Researcher: What surface does this minibinder cover on its target, a DUF4105 domain-containing protein?
Target sequence: MGEIFKKRLLLAILMCSLFPLNAQKKTFLEGYIIEKSGDTIQGLIKDRSQEPFVSLYNKVRFKKIDHSRTRKYGPSDILGYGYHGQNFASVPFREESTFFKFRYYSDIATPKTFLRVIQRSKKLVYYEQLVEDDDSSYLDAVPFFHRPNSNEMVRVTQGIFGLRRKQLKAYFSDCPSLLEEITNPETSIKTVPELYEFCIAHCFK
Starting binder: MPWDNPSTRREFRRYMESLRRRMREKGASEREAVRALIAEEDDEEFIRAFLEWLAEEHGETEYIRIYEEILAE

Computed backbone of the complex, before any changes:
């Protein structure tokens, strides 16, 4: 057996071990919930279906380690959950749409939903709302920033059209550095994470 | 086409519903509705793509024409 054949066989075996042989069994995956007490409970998570299209469950499905019973938790039942490096928080969140104004309320009386947490600090949280699409086999992610003491969030982007500069200007009206940066056509800020880090560095005294 | 992207089509449908609600509930003319869109949305590329989508996918050609007229003022 030649040296080249052995190397190609080893590479093929390695590649197979990195990818599942059967696609996308939508089973429970290792993760956790955070109970209202603040306790983190390890177990198995399933938060979406995948047939015929990906659909996010209103209640996350959870199985404790070494238990057979599946439990379903809505945003009012737990503080959050996570799996596979994704983290979700139960957050007051409601869209209001009035004549091209899309506002997002997050006061304590607002009904809660699960939002994906991308970055968190005491001054600013970066969430994503996962949204189903009519003809998509994936969930779209809509970025939001929330100042924890604010009753509102700001939706950061308009899809492929980039930053919602007018809405960001209004939400961060107390941050002149941000206003100057996002109105500059030659801004170095290209991504939502870069914008988040800029806000952290320049907007909170 | 921008609306080949599913998330863009979803946004355009939301804006179309908002447009139709303004005209129905406020009695706004097509011109008044386009001015309201311009006042609330500062992304010219988005506005143009949305109004072009209305023309091409829904046969509603007046809004992009009105937009061009307003820009020419």
């Amino acid at each position: 057996m030649g040296e080249i054949f052995k190397k190609r066989l080893l590479l093929a075996i390695l590649m197979c071990s990195l990818f599942p042989l059967n696609a996308q069994k939508k089973t429970f995956l290792e993760g956790y919930i955070i109970e209202k007490s603040g306790d983190t409970i390890q177990g198995l998570i399933k938060d979406r279906s995948q047939e015929p299209f990906v659909s996010l469950y209103n209640k996350v499905r959870f199985k404790k380690i070494d238990h057979s019973r599946t439990r379903k938790y809505g945003p009012s039942d737990i503080l959050g959950y996570g799996y596979h490096g994704q983290n979700f928080a139960s957050v007051p969140f409601r869209e209001e749409s009035t004549f091209f104004k899309f506002r997002y309320y997050s006061d304590i009386a607002t009904p809660k939903t699960f939002l994906r947490v991308i970055q968190r600090s005491k001054k600013l949280v970066y969430y994503e709302q996962l949204v189903e699409d009519d003809d998509s086999s994936y969930l779209d992610a809509v970025p939001f920033f929330h100042r924890p003491n604010s009753n509102e969030m700001v939706r950061v982007t308009q899809g492929i059209f980039g930053l919602r500069r007018k809405q960001l200007k209004a939400y961060f009206s107390d941050c002149p550095s941000l206003l100057e940066e996002i109105t500059n056509p030659e801004t170095s800020i290209k991504t939502v994470p870069e914008l988040y880090e800029f806000c952290i560095a320049h907007c909170f005294k | 086409m921008p609306w080949d992207n599913p998330s863009t089509r979803r946004e355009f449908r939301r804006y179309m519903e908002s447009l139709r609600r303004r005209m129905r509930e406020k009695g706004a003319s097509e011109r008044e509705a386009v001015r309201a869109l311009i006042a609330e949305e500062d992304d010219e590329e988005f506005i143009r793509a949305f109004l072009e989508w209305l023309a091409e996918e829904h046969g509603e050609t007046e809004y992009i024409r009105i937009y061009e007229e307003i820009l020419a003022e």

Modeller: It covers strands and loops bearing the target's F99, F100, F102 and F161, with charged residues alongside. The binder's first helix supplies most contacts, joined by its second and third. All structures and binding changes here are computed, with no measurement to confirm them.

Researcher: What does the binder mutation A39→R do? In helix 2, A39 hydrogen-bonds through its backbone to target K166.

Modeller: Predicted affinity is essentially unchanged, so the starting design remains the running best. Arginine keeps that bond, which needs no particular side chain.

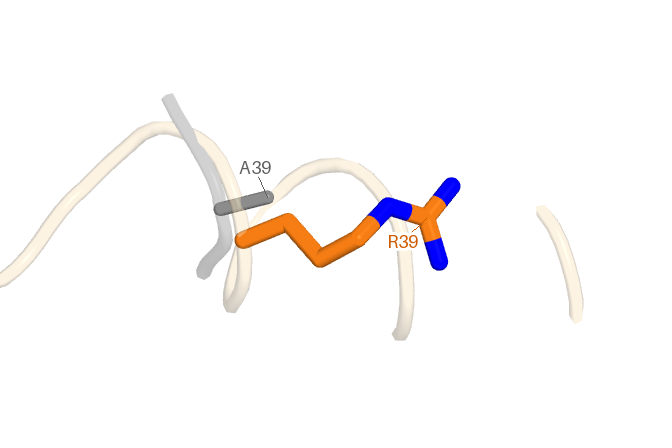
A39→R, with no target residue near enough to draw; close-ups show old side chains in gray, new ones in orange and target residues in blue. Throughout, dashed lines are the polar contacts of just the one model drawn; only those that persist from model to model count as bonds in the text.

Researcher: And D43→N? That loop aspartate only grazes target F161.

Modeller: This variant comes out far behind in the prediction and cannot be placed reliably on the target. So slight a contact doesn't explain the loss.

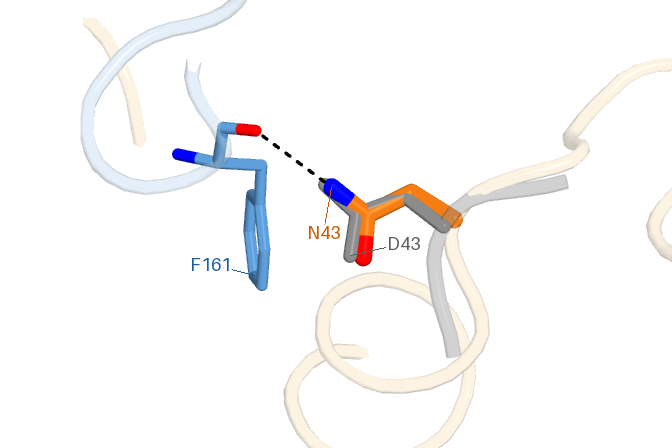
D43→N beside target F161.

Researcher: In helix 1, R10 lies against target V131 and forms a salt bridge with D140. What about R10→H?

Modeller: Predicted affinity falls sharply, and the binding arrangement becomes uncertain. Histidine is shorter and mostly neutral, so it probably cannot replace that bridge.

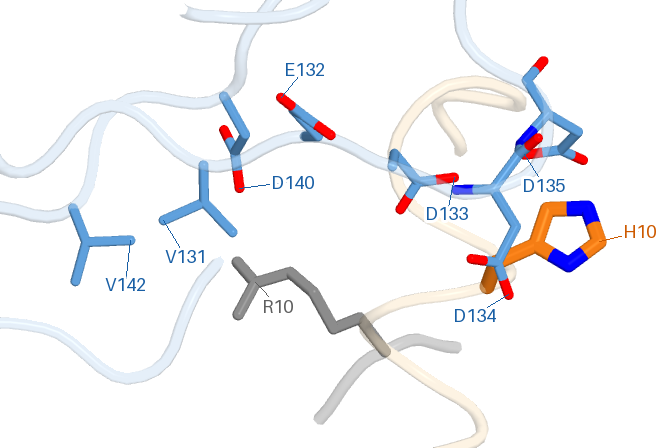
R10→H, overlaid on the earlier design's pose, with target V131, D140 and neighbors.

Researcher: Next door, E11 pairs with target R155. How does E11→K fare?

Modeller: It is computed to be highly unfavorable, with no dependable docking. Reversing the charge likely turns attraction to R155 into repulsion.

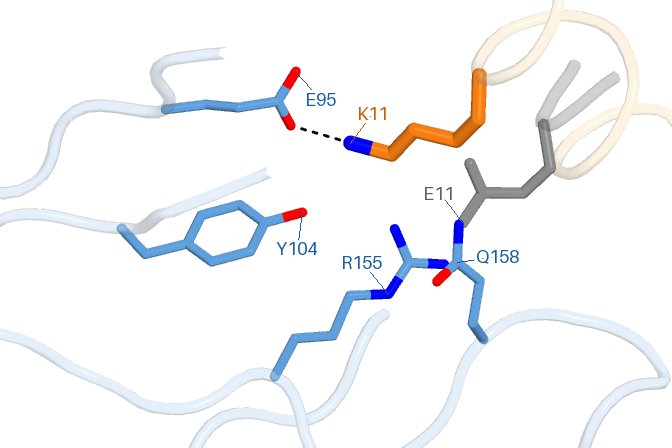
E11→K with target E95, Y104, R155 and Q158.

Researcher: What about T8→V, where the helix 1 threonine brushes target I160 and F161?

Modeller: Predicted affinity rises, making this the running best. Valine nestles against both residues, plausibly because swapping a hydroxyl for a methyl suits their nonpolar surface. Elsewhere, binder E41 gains a salt bridge to target R164, while binder F12 loses touch with F161.

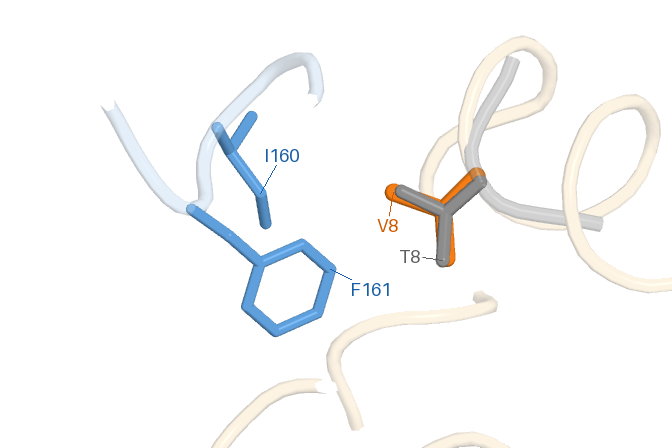
T8→V with target I160 and F161.

Researcher: With V8 in place, what does A39→R do? The alanine still has its backbone bond to target K166.

Modeller: The prediction is about level, so A39 stays. The bond persists, and binder D42 picks up contact with K166 to no evident benefit.

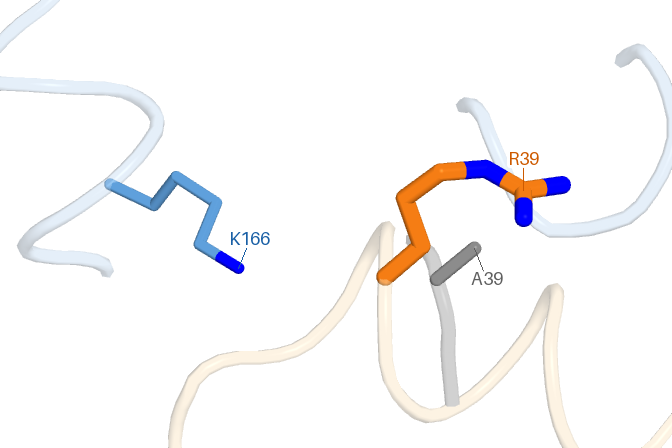
A39→R beside target K166.

Researcher: In helix 3, F46 rests on target Q158 and F161, and A49 on F161. What about F46→Y/A49→L?

Modeller: The pair is predicted to destabilize the complex greatly, leaving no trustworthy placement. The added hydroxyl or the bulkier leucine might disturb the fit around F161, but their effects can't be separated.

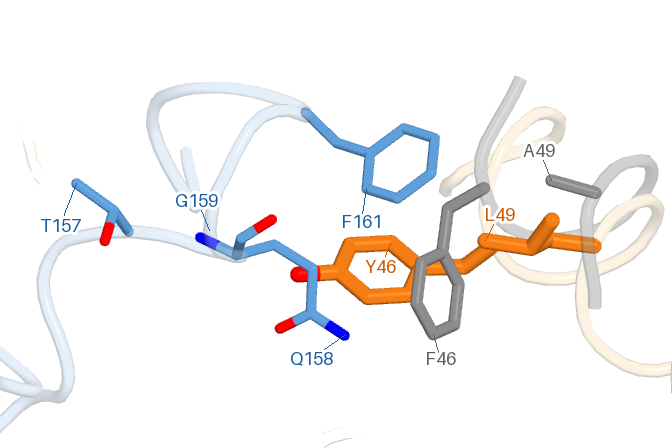
F46→Y/A49→L, overlaid on the earlier design's pose, with target Q158, F161 and neighbors.

Researcher: And P2→K/R14→L? Loop residue P2 skims target F161. In helix 1, R14 forms a salt bridge with target E95, lies against F102 and hydrogen-bonds to Y104, near the like charge of R155.

Modeller: Predicted affinity drops steeply. K2 finds no lasting partner, L14 keeps only F102, and binder V8 loses its contacts. Binder R10 now pairs with E95, but losing the polar links at position 14 may still be costly. Neither mutation is isolated.

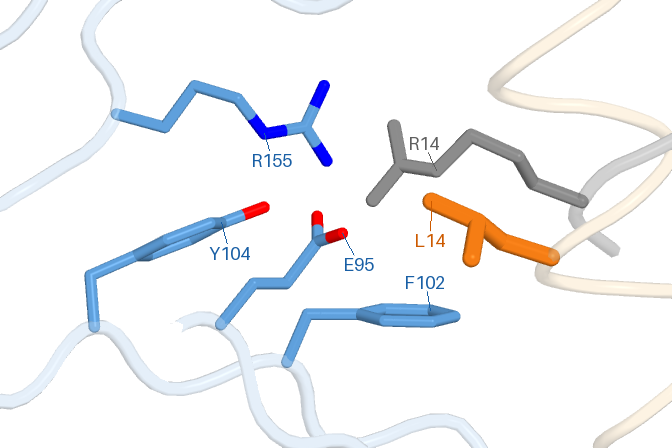
R14→L with target E95, F102, Y104 and R155.

Researcher: E40, in helix 2, leans on target F100 and K101. What happens with E40→K?

Modeller: It comes out well behind in the prediction. Lysine retains F100 but loses K101, probably because the positive charges repel. Binder R21 also loses its bond to the backbone of target S97.

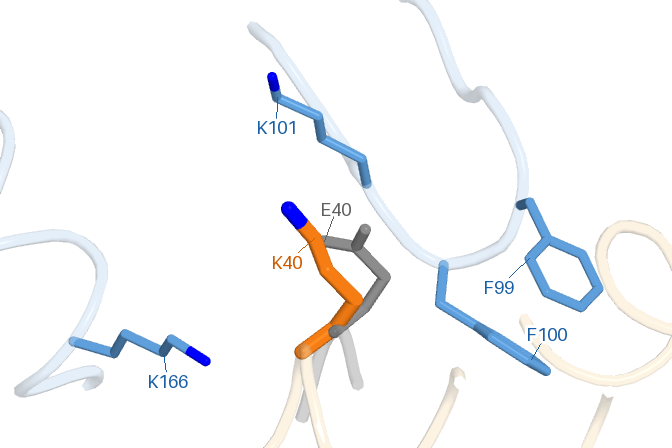
E40→K with target F99, F100, K101 and K166.

Researcher: What about A33→D, at a helix 2 position just within reach of target F100?

Modeller: That is computed to be very unfavorable, and no clear binding mode emerges. A carboxylate may be poorly accommodated so near an aromatic patch.

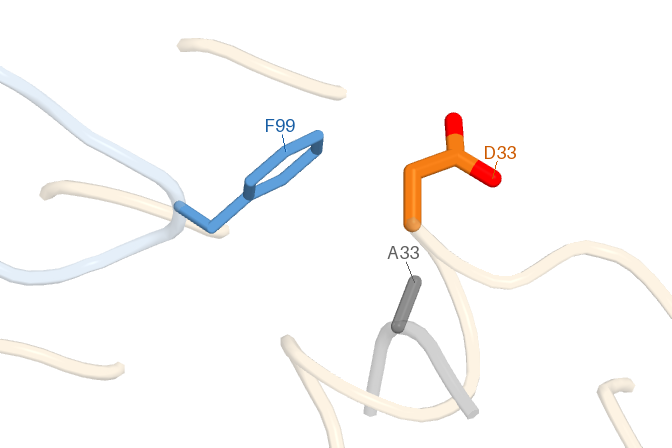
A33→D near target F99.

Researcher: Further along, L37 sits against target F100. And L37→Q?

Modeller: Predicted affinity falls a long way, with the binder's position left in doubt. A polar amide is presumably a poor substitute for leucine against that ring.

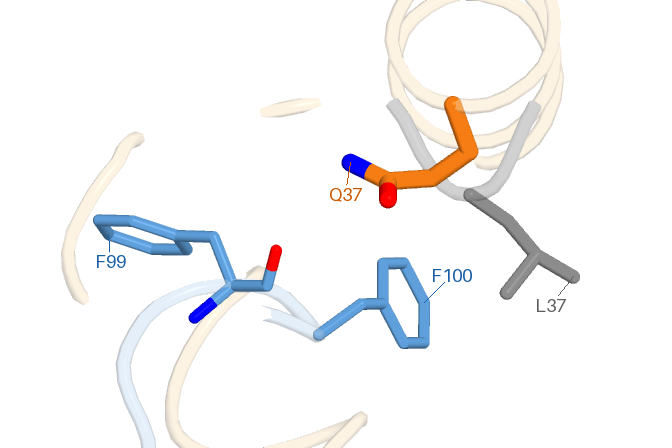
L37→Q, overlaid on the earlier design's pose, with target F99 and F100.

Researcher: Loop residue D42 makes only glancing contact with target K166. What does D42→V do?

Modeller: It is predicted to be strongly destabilizing, again without a reliable placement. The contact alone doesn't explain it, though valine removes a charge near K166 and might strain the loop.

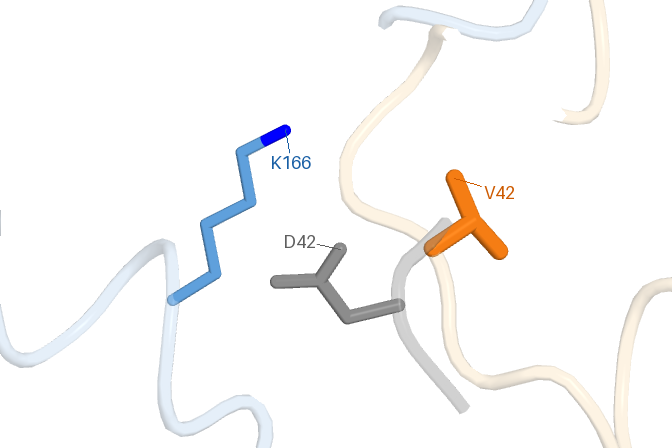
D42→V beside target K166.

Researcher: What about R14→K/R22→V? R14 engages target E95, F102 and Y104, while R22, later in helix 1, lies on F99.

Modeller: This variant comes out ahead in the prediction and becomes the running best, keeping V8. K14 preserves the E95 bridge and F102 contact, still near R155, and V22 reaches both F99 and F100. Binder S18 and R21 also settle against F99, and F12 regains F161. Better coverage of the rings may help, but neither mutation can take sole credit.

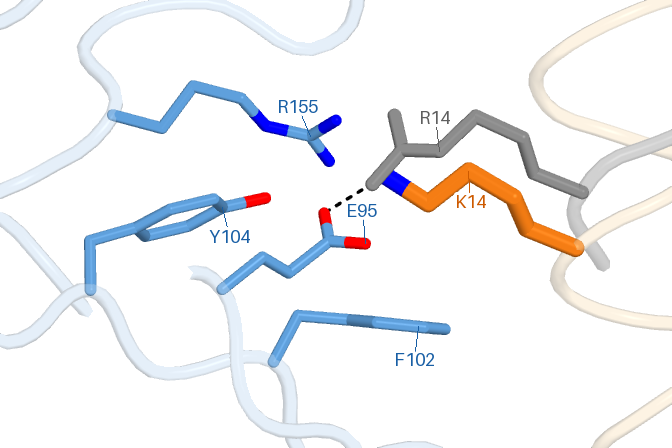
R14→K with target E95, F102, Y104 and R155.

Researcher: And R10→F/L37→A? R10 touches target V131 and bridges to D140, and L37 meets F100.

Modeller: Together they are computed to be markedly unfavorable. F10 keeps V131 but loses D140, A37 still touches F100, and binder S18 loses its fit against F99 and F100. Losing the bridge would agree with the histidine result, though the smaller alanine could contribute.

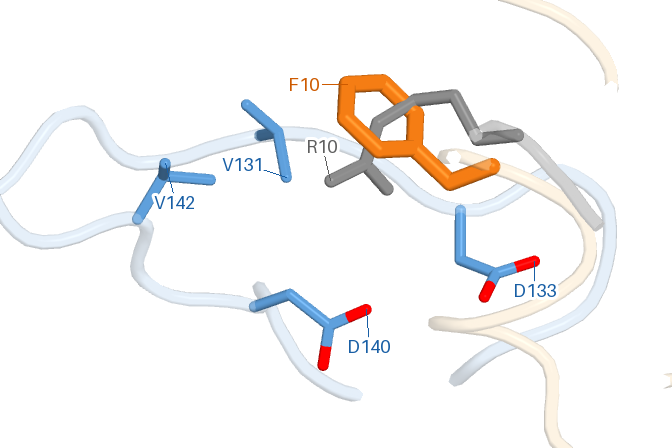
R10→F with target V131, D133, D140 and V142.

Researcher: What of A49→K, where the alanine adjoins target F161?

Modeller: Predicted affinity hardly moves, and A49 stays. Lysine also contacts F161, perhaps through its hydrocarbon stem, so this position can take a longer side chain.

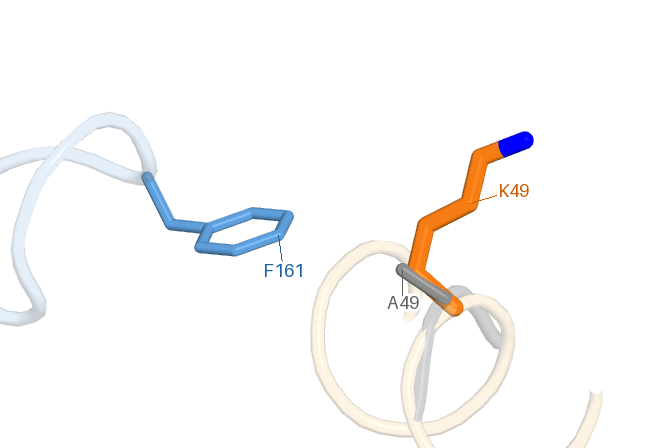
A49→K beside target F161.

Researcher: D43 still only grazes target F161. What does D43→N do in the present design?

Modeller: Here it is predicted to stabilize the complex, and it joins the running best. Asparagine, whose amide can donate a hydrogen bond, now bonds to the backbone of F161, and binder P6 gains contact with target D135. That bond may help, but the same mutation fared far worse in the starting design, so any benefit seems to depend on the surrounding sequence.

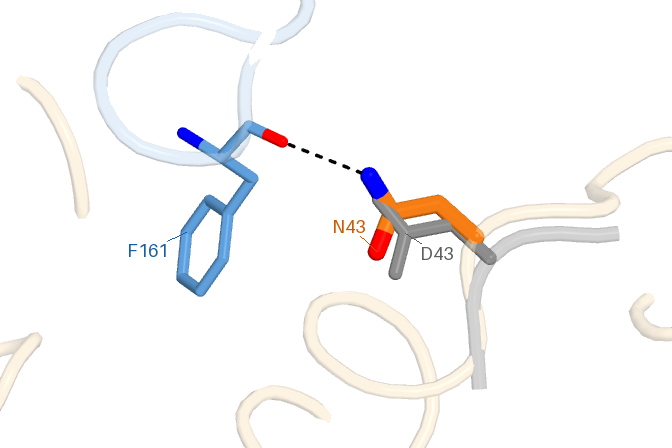
D43→N beside target F161.

Researcher: V22 spans target F99 and F100. What about V22→I?

Modeller: The prediction shows no real difference, so valine stays. Isoleucine touches only F99, and binder P6 slips off target D134 and D135. The extra carbon apparently adds nothing.

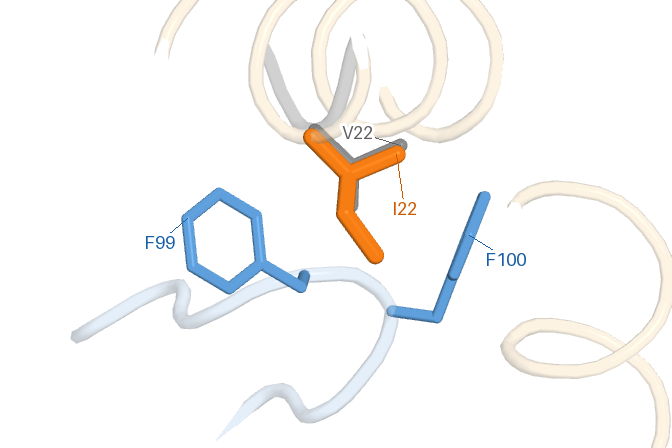
V22→I with target F99 and F100.

Researcher: And K14→R/R21→Y? K14 engages target E95, F102 and Y104 near R155. R21, also in helix 1, bonds to the backbone of target S97 and lies along F99.

Modeller: Predicted affinity falls, and the pair is not kept. R14 makes the same contacts as lysine, but Y21 has no consistent partner, and binder P6 loses D134 and D135. That suggests the loss of R21 matters, without isolating it.

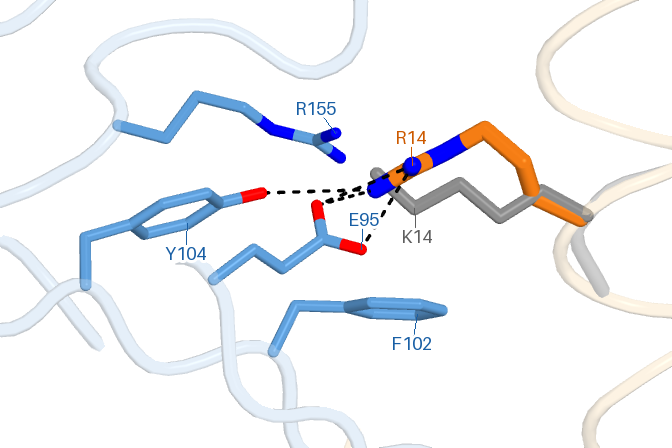
K14→R with target E95, F102, Y104 and R155.

Researcher: Which design is best overall?

Modeller: The one carrying T8→V/R14→K/R22→V/D43→N. It comes out far ahead of the start in the prediction, with a confidently modelled interface.
Final binder: MPWDNPSVRREFRKYMESLRRVMREKGASEREAVRALIAEEDNEEFIRAFLEWLAEEHGETEYIRIYEEILAE

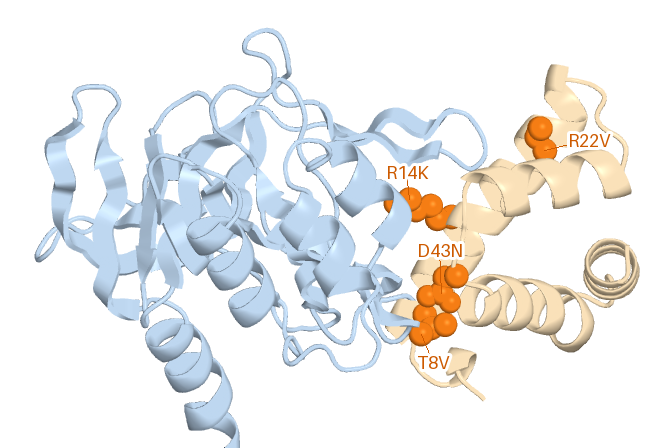
The final complex, with the target pale blue, the binder pale orange and the side chains that differ from the start as orange spheres.

Researcher: What does this target want from a binder?

Modeller: The predictions favor nonpolar cover for its exposed hydrophobic residues: binder V8 against target I160 and F161, with F12 and F46 also on F161, and binder V22 and L37 around the target's F99–F100 patch. They favor matched charges too: binder R10 for target D140, E11 for R155, a lysine or arginine at 14 for E95, and E40 beside K101. Binder R21 and, in this setting, N43 supply hydrogen bonds to the target's backbone.

They argue against reversing the binder's charges at 11 or 40, replacing R10 with a ring, introducing aspartate at 33 or glutamine at 37, and putting valine at 42. The substitutions tried singly at 39 and 49 are tolerated but bring no predicted gain.